# Designing a minibinder for a cold-shock protein

This site on a cold-shock protein poses a mixed chemical problem: exposed phenylalanines lie across its strands, surrounded by lysines, aspartates and other polar residues. A binder has to cover greasy rings while accommodating the charges beside them.

Target sequence: MANGTVKFFNQDKGFGFITPDDGGQDVFVHVSAVQGSTPLRDGQKVSYDLGQDRKTGKSKAENVRAI

Starting minibinder, 94 residues: SEREKELEEILRELNELLKDIPTEPDEKTIERLERILNRMVEVMDKENDENFELLFDMIDVMKIEVHDDPEKVIMMLTWAAEEMRDLVKHELNQ

This is the structural model for those sequences.
């Protein structure tokens, strides 16, 4: 589990990026990984798990929750 | 094979683009990525692939944002080009 801040989230396209609190690389997030009904907004504090894309092994956010 | 040669060419073009991403990107840079993506769709036969649809959606956002938020566009260009490169590498390894 990691904490971060939504750098931006495009509601129409359903994707965005999270800036990790620990200063690591920005993490891709797709709307399908977001828990709950509250839309993510720019600047939203979130918790998330680091996952990997099955084809590329590239990091992405999973189980993303507003905090 | 000819398909493999085209994929290797695409890989080279993506690597070159990643080296050349400017600090102030413009429509030409986004269109360069889009041309590569269209060529990937043709060579890899990926018309309805969700990864490619996401990449086209990202290109659409980049075109809208390039003049208003170039830092966002640089980040998206870099992420998209790296994703495309990884997809080509995956295809070559099958």
């Amino acid at each position: 589990m990691a904490n971060g801040t939504v750098k931006f989230f495009n509601q129409d396209k359903g994707f965005g990026f999270i800036t990790p609190d620990d200063g690591g690389q920005d993490v891709f997030v797709h709307v399908s990984a977001v828990q709950g009904s509250t839309p993510l907004r720019d600047g939203q504090k979130v918790s998330y798990d680091l996952g990997q894309d099955r084809k590329t092994g590239k990091s992405k956010a999973e189980n993303v929750r507003a905090i | 094979s000819e398909r493999e040669k085209e994929l290797e060419e695409i890989l080279r073009e993506l690597n070159e683009l990643l080296k050349d991403i400017p600090t102030e990107p413009d429509e030409k840079t986004i269109e360069r990525l889009e041309r590569i993506l269209n060529r990937m769709v043709e060579v890899m036969d990926k018309e309805n692939d969700e990864n490619f649809e996401l990449l086209f959606d990202m290109i659409d956002v980049m075109k809208i944002e390039v003049h208003d938020d170039p830092e966002k566009v640089i980040m998206m260009l870099t992420w998209a080009a790296e994703e495309m490169r990884d997809l080509v590498k995956h295809e070559l390894n099958q």

All structures and binding changes described here are computed predictions, not experimental observations. The binder meets the target mainly through helices 3 and 4. Each variant is compared with the parent sequence, meaning the best design so far, and only an improvement replaces that parent.

## Variant 1

Following E83R, how does the binder compare with the parent sequence?

Result: It is predicted to bind worse. On helix 4, E83 sits near the like-charged target D53. Arginine forms a salt bridge there and hydrogen-bonds to and packs against target T56, which looks favorable. However, binder M58 loses contact with target F17, a possible reason for the decline.

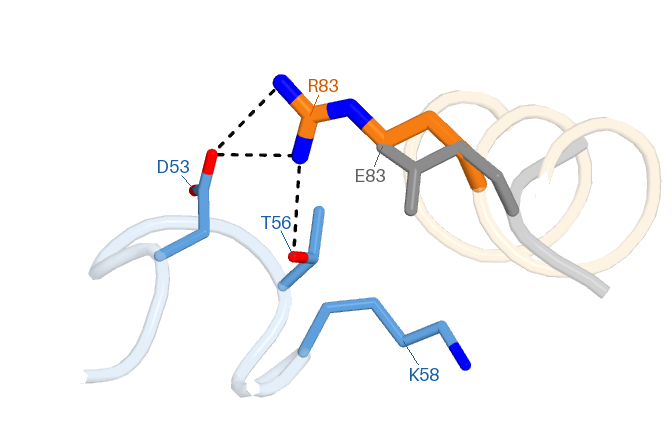
E83R, with the old side chain in gray, the new one in orange, and target D53, T56 and K58 in blue. Here and below, any dashes link polar atoms that lie close in one sampled model; some don't hold up in repeat predictions, and the text doesn't count them.

## Variant 2

What happens to binding in the E83Y variant?

Result: Predicted binding goes up, and E83Y is carried forward. Tyrosine replaces the like-charge pairing with a hydrogen bond to target D53 and packs against target D53, T56 and K58. A neutral ring with a polar tip seems to suit this patch of mixed charge.

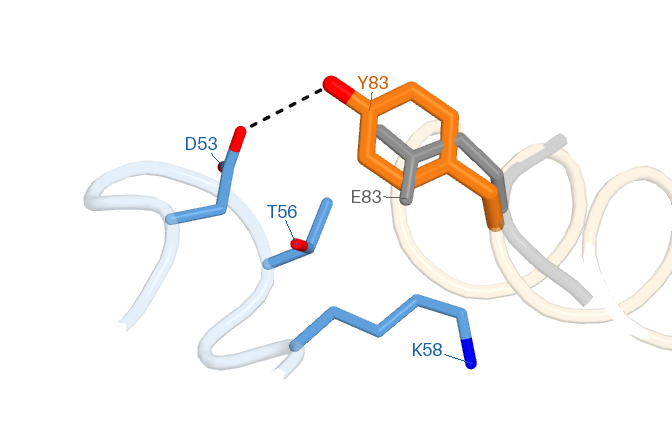
E83Y beside target D53, T56 and K58.

## Variant 3

Claim: the D60A variant binds better than the parent sequence. Agree or disagree?

Result: Disagree; predicted binding is about equal. On helix 3, D60 forms a salt bridge with target K13, which alanine only grazes. The bridge appears dispensable, perhaps because binder D57 pairs with the same lysine.

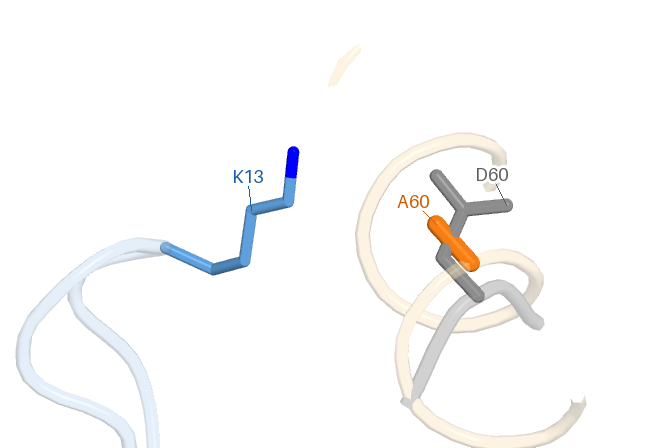
D60A beside target K13.

## Variant 4

Does M58L tend to improve or spoil binding?

Result: It is predicted to spoil it. On helix 3, methionine lies against target F15 and F17, whereas leucine reaches only F15. A salt bridge gained between binder D49 and target K55 does not compensate. The longer, flexible side chain probably spans the rings better.

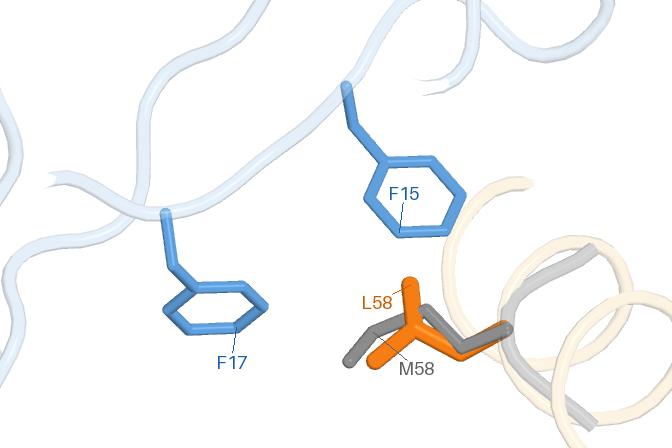
M58L beside target F15 and F17.

## Variant 5

Does H90Y confer improved recognition of the target?

Result: Yes, modelled recognition improves, and H90Y joins the parent sequence. Both rings rest against target K55 from the end of helix 4. Tyrosine may cover the lysine's hydrocarbon stem more fully, though the contacts alone do not explain the gain.

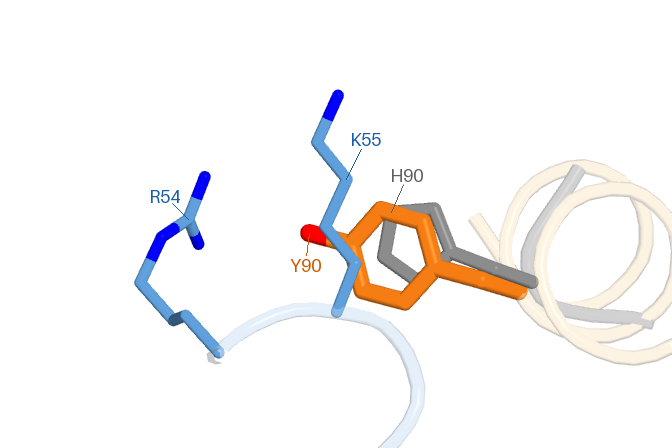
H90Y beside target R54 and K55.

## Variant 6

Following E8N, E42R and M75L, how does the binder compare with the parent sequence?

Result: It is predicted to bind better, and all three are kept. Binder positions 8 and 42, on helices 1 and 2, make no steady target contact. On helix 4, M75 touches target F8 and F17, while leucine touches K7 and F17. Binder M58 also gains target F28. Interface repacking or reduced negative charge could contribute, so no single substitution earns the credit.

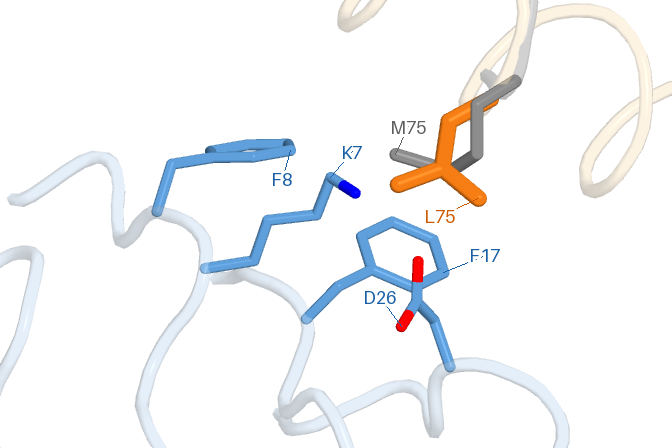
M75L beside target K7, F8, F17 and D26.

## Variant 7

What happens to binding when the binder carries D26Y?

Result: It is expected to stay put. Neither residue at this loop position holds a target contact. A salt bridge appears between binder E71 and target K7 without evident benefit.

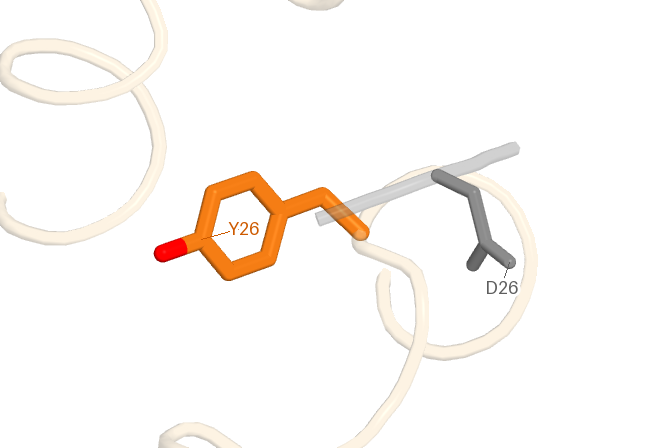
Binder D26Y, with no target residue close enough to draw.

## Variant 8

Claim: D57G makes a better binder than the parent sequence. Agree or disagree?

Result: Disagree; computed binding is about equal. On helix 3, glycine gives up the aspartate's salt bridge and nearly all its packing with target K13, and binder M58 loses target F28. Binder D60 now leans against K13, possibly compensating.

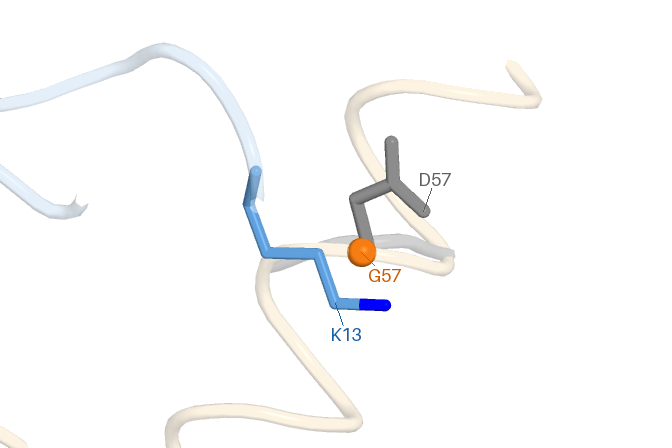
D57G beside target K13.

## Variant 9

Do M76F, E82K and Y83H together tend to improve or spoil binding?

Result: They are predicted to spoil it badly. All lie on helix 4. F76 keeps methionine's contacts with target F8 and F15 and adds F17. E82K, however, removes a salt bridge to target K58, and Y83H loses target D53 while retaining T56 and K58. Elsewhere, binder D49 pairs with target K55 and binder L75 reaches target F8. The polar losses may outweigh these gains, but the individual effects cannot be separated.

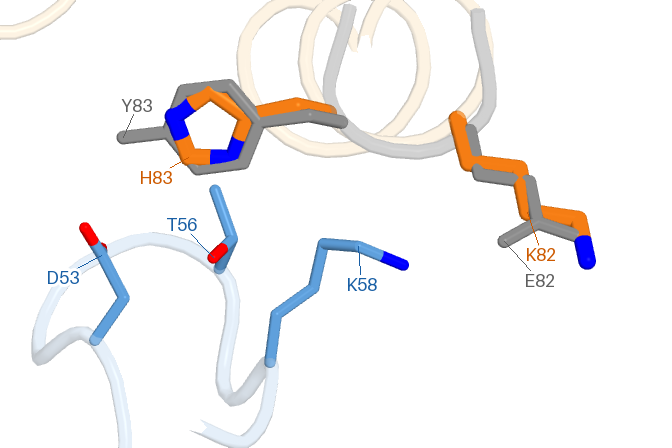
Y83H and E82K beside target D53, T56 and K58.

## Variant 10

Does E16Q confer improved recognition of the target?

Result: No; predicted recognition is unaffected. This helix 1 position has no lasting target contact as either residue. Binder M58 loses target F28 at no apparent cost.

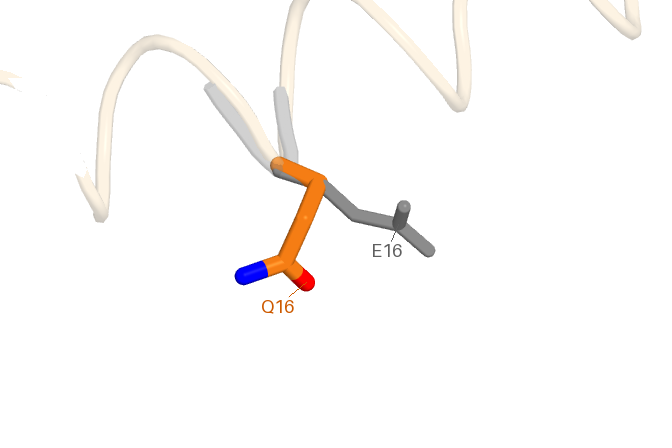
E16Q, with no target residue near enough to show.

## Variant 11

Following K5R, M40A and H67D, how does the binder compare with the parent sequence?

Result: It is predicted to bind comparably. These positions, on helices 1, 2 and 3 respectively, do not steadily engage the target before or after. Added packing between binder D60 and target K13 brings no evident advantage.

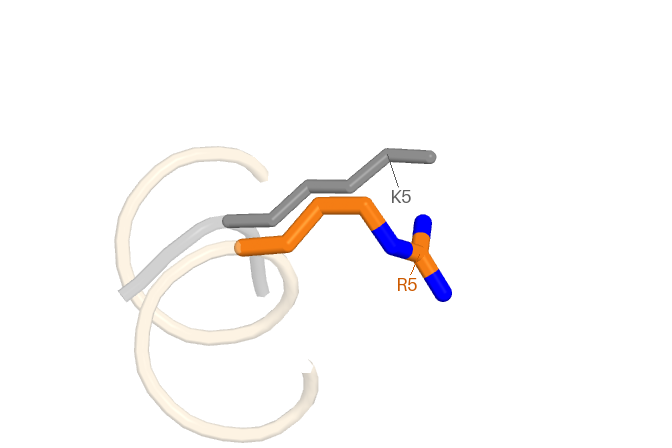
K5R, with no target residue close enough to draw.

## Variant 12

What happens to binding in the F56L variant?

Result: Modelled binding stays put. Although binder position 56 lies on helix 3, neither side chain makes steady contact with the target, which probably explains the tolerance.

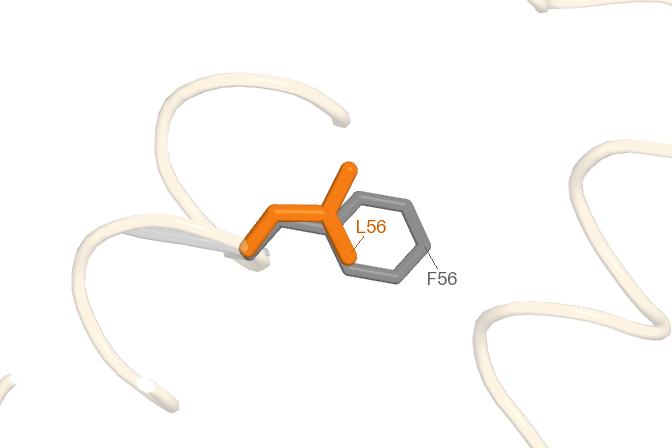
F56L, with no target residue near enough to show.

## Variant 13

Claim: combining D57F, M58K and L87F improves on the parent sequence. Agree or disagree?

Result: Disagree; predicted binding is far worse. In the parent, D57 pairs with target K13, M58 covers target F15, F17 and F28, and L87 on helix 4 meets target K55 and T56. The variant cannot be placed reliably on the target, so its contacts are unknown. Putting lysine's charge among the phenylalanines is a plausible cause, but either new ring could also contribute.

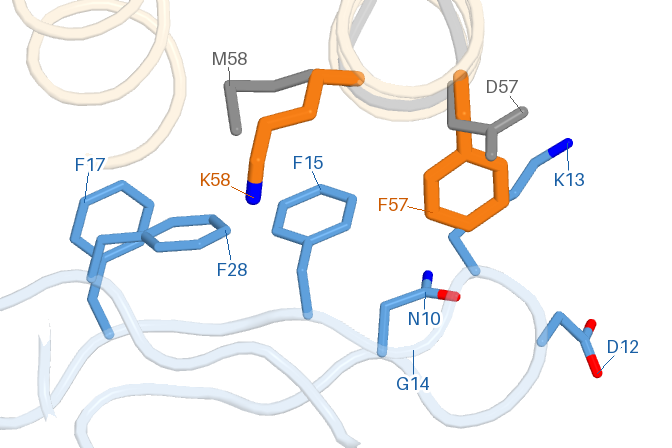
D57F and M58K overlaid on the parent's pose, with target residues including K13, F15, F17 and F28.

## Variant 14

Do D49L, L54F and D86E together tend to improve or spoil binding?

Result: They are predicted to do neither. D49L removes a glancing loop contact with target K55. L54F on helix 3 retains target F15 and F28, and D86E on helix 4 retains target T56. Target K55 gains polar contacts with binder E47 and N48 and escapes the like charge of binder K46, while binder Y83 loses target D53. These shifts may cancel.

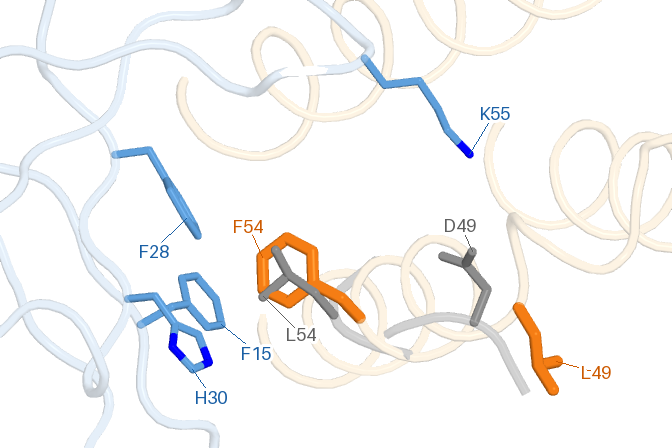
L54F and D49L with target F15, F28, H30 and K55.

## Variant 15

Does L75W confer improved recognition of the target?

Result: No, predicted recognition worsens sharply. Tryptophan keeps leucine's contacts with target K7 and F17 and adds target D26. Binder M58 loses target F28, but other variants tolerate that loss. The contacts leave the drop unexplained, though the ring may be too bulky here.

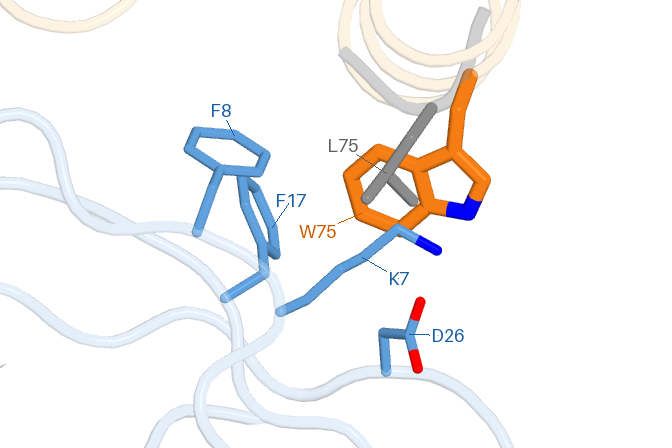
L75W beside target K7, F8, F17 and D26.

## Variant 16

Following K28L, how does the binder compare with the parent sequence?

Result: It is expected to bind comparably. Neither lysine nor leucine at this helix 2 position holds a target contact, so the lost charge seems unimportant.

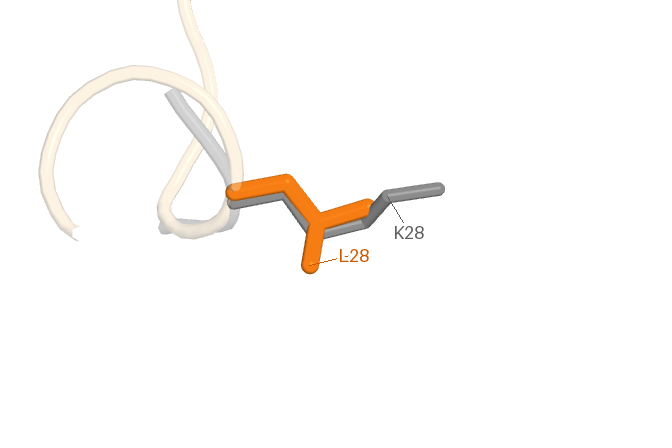
K28L, with no target residue close enough to draw.

## Variant 17

What happens to binding in the D57N variant?

Result: Predicted binding holds steady. Asparagine preserves the packing against target K13 without the salt bridge, and binder D60 adds packing there. The charge at position 57 appears optional.

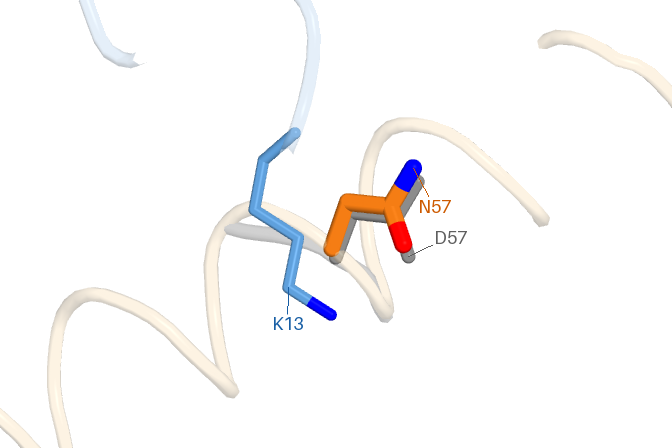
D57N beside target K13.

## Variant 18

Claim: the D57S variant binds better than the parent sequence. Agree or disagree?

Result: Disagree; modelled binding is about equal. Serine still touches target K13 but cannot form the salt bridge, and binder M58 loses target F28. The tolerance matches that of glycine and asparagine.

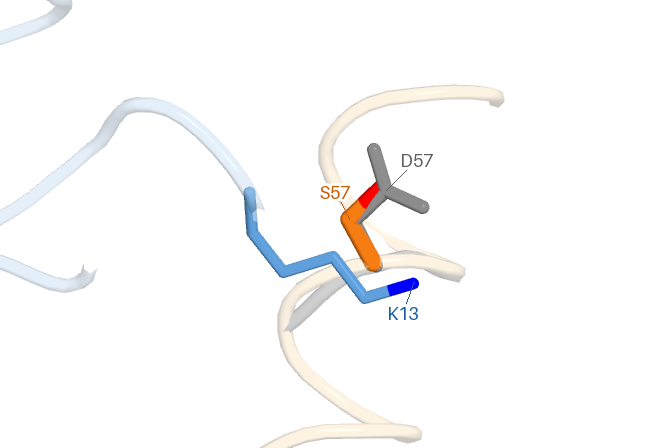
D57S beside target K13.

## Variant 19

Does Y83R tend to improve or spoil binding?

Result: It is predicted to spoil it. Arginine gains a salt bridge to target D53 but gives up tyrosine's hydrogen bond and its packing against target D53, T56 and K58. Binder L87 also loses target K55. As in variant 1, complementary charge alone seems insufficient here.

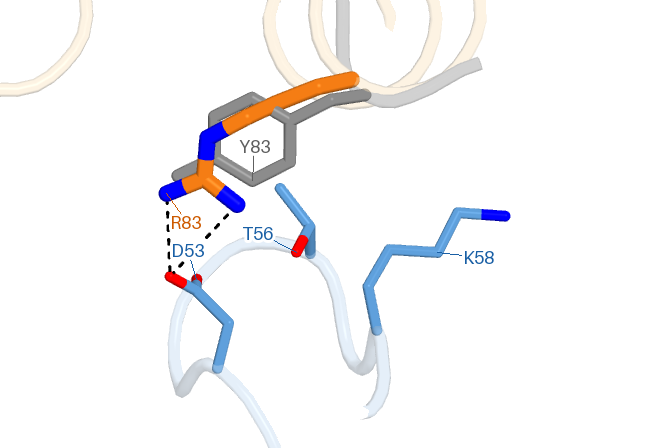
Y83R beside target D53, T56 and K58.

## What this target wants from a binder

The best design is variant 6, which carries E8N, E42R, M75L, E83Y and H90Y and is predicted to bind far better than the starting design.

Final sequence: SEREKELNEILRELNELLKDIPTEPDEKTIERLERILNRMVRVMDKENDENFELLFDMIDVMKIEVHDDPEKVILMLTWAAEYMRDLVKYELNQ

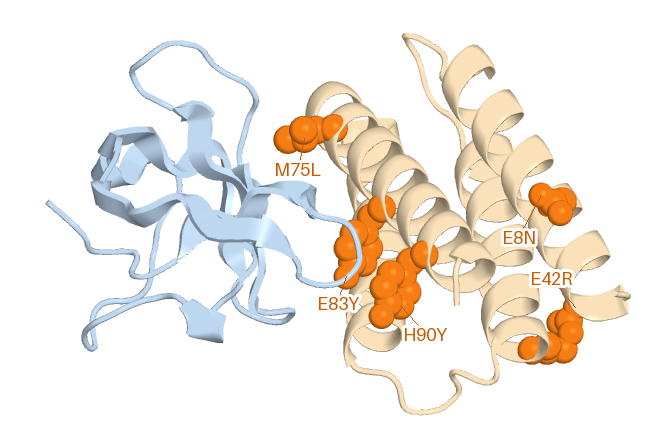
The final complex, with the target pale blue, the binder pale orange, and side chains that differ from the start as orange spheres.

The predictions favor a hydrophobic face over target F8, F15, F17 and F28, supplied by binder L54, M58, V61, L75, M76 and W79. Position 58 does better with flexible methionine than with leucine, and position 75 accepts a medium-sized aliphatic side chain. The roles of V61 and W79 rest on contacts alone, since neither is varied.

At the rim, the predictions favor tyrosine at binder position 83, against target D53, T56 and K58, and at position 90, against target K55. The salt bridge from binder E82 to target K58 may be worth keeping, though it is never tested alone. Either bridge to target K13 can be given up individually, and variants confined to positions outside the interface make little difference.

The predictions argue against arginine at binder position 83, tryptophan at 75, leucine at 58 and, less certainly, a charged side chain among the target's phenylalanines.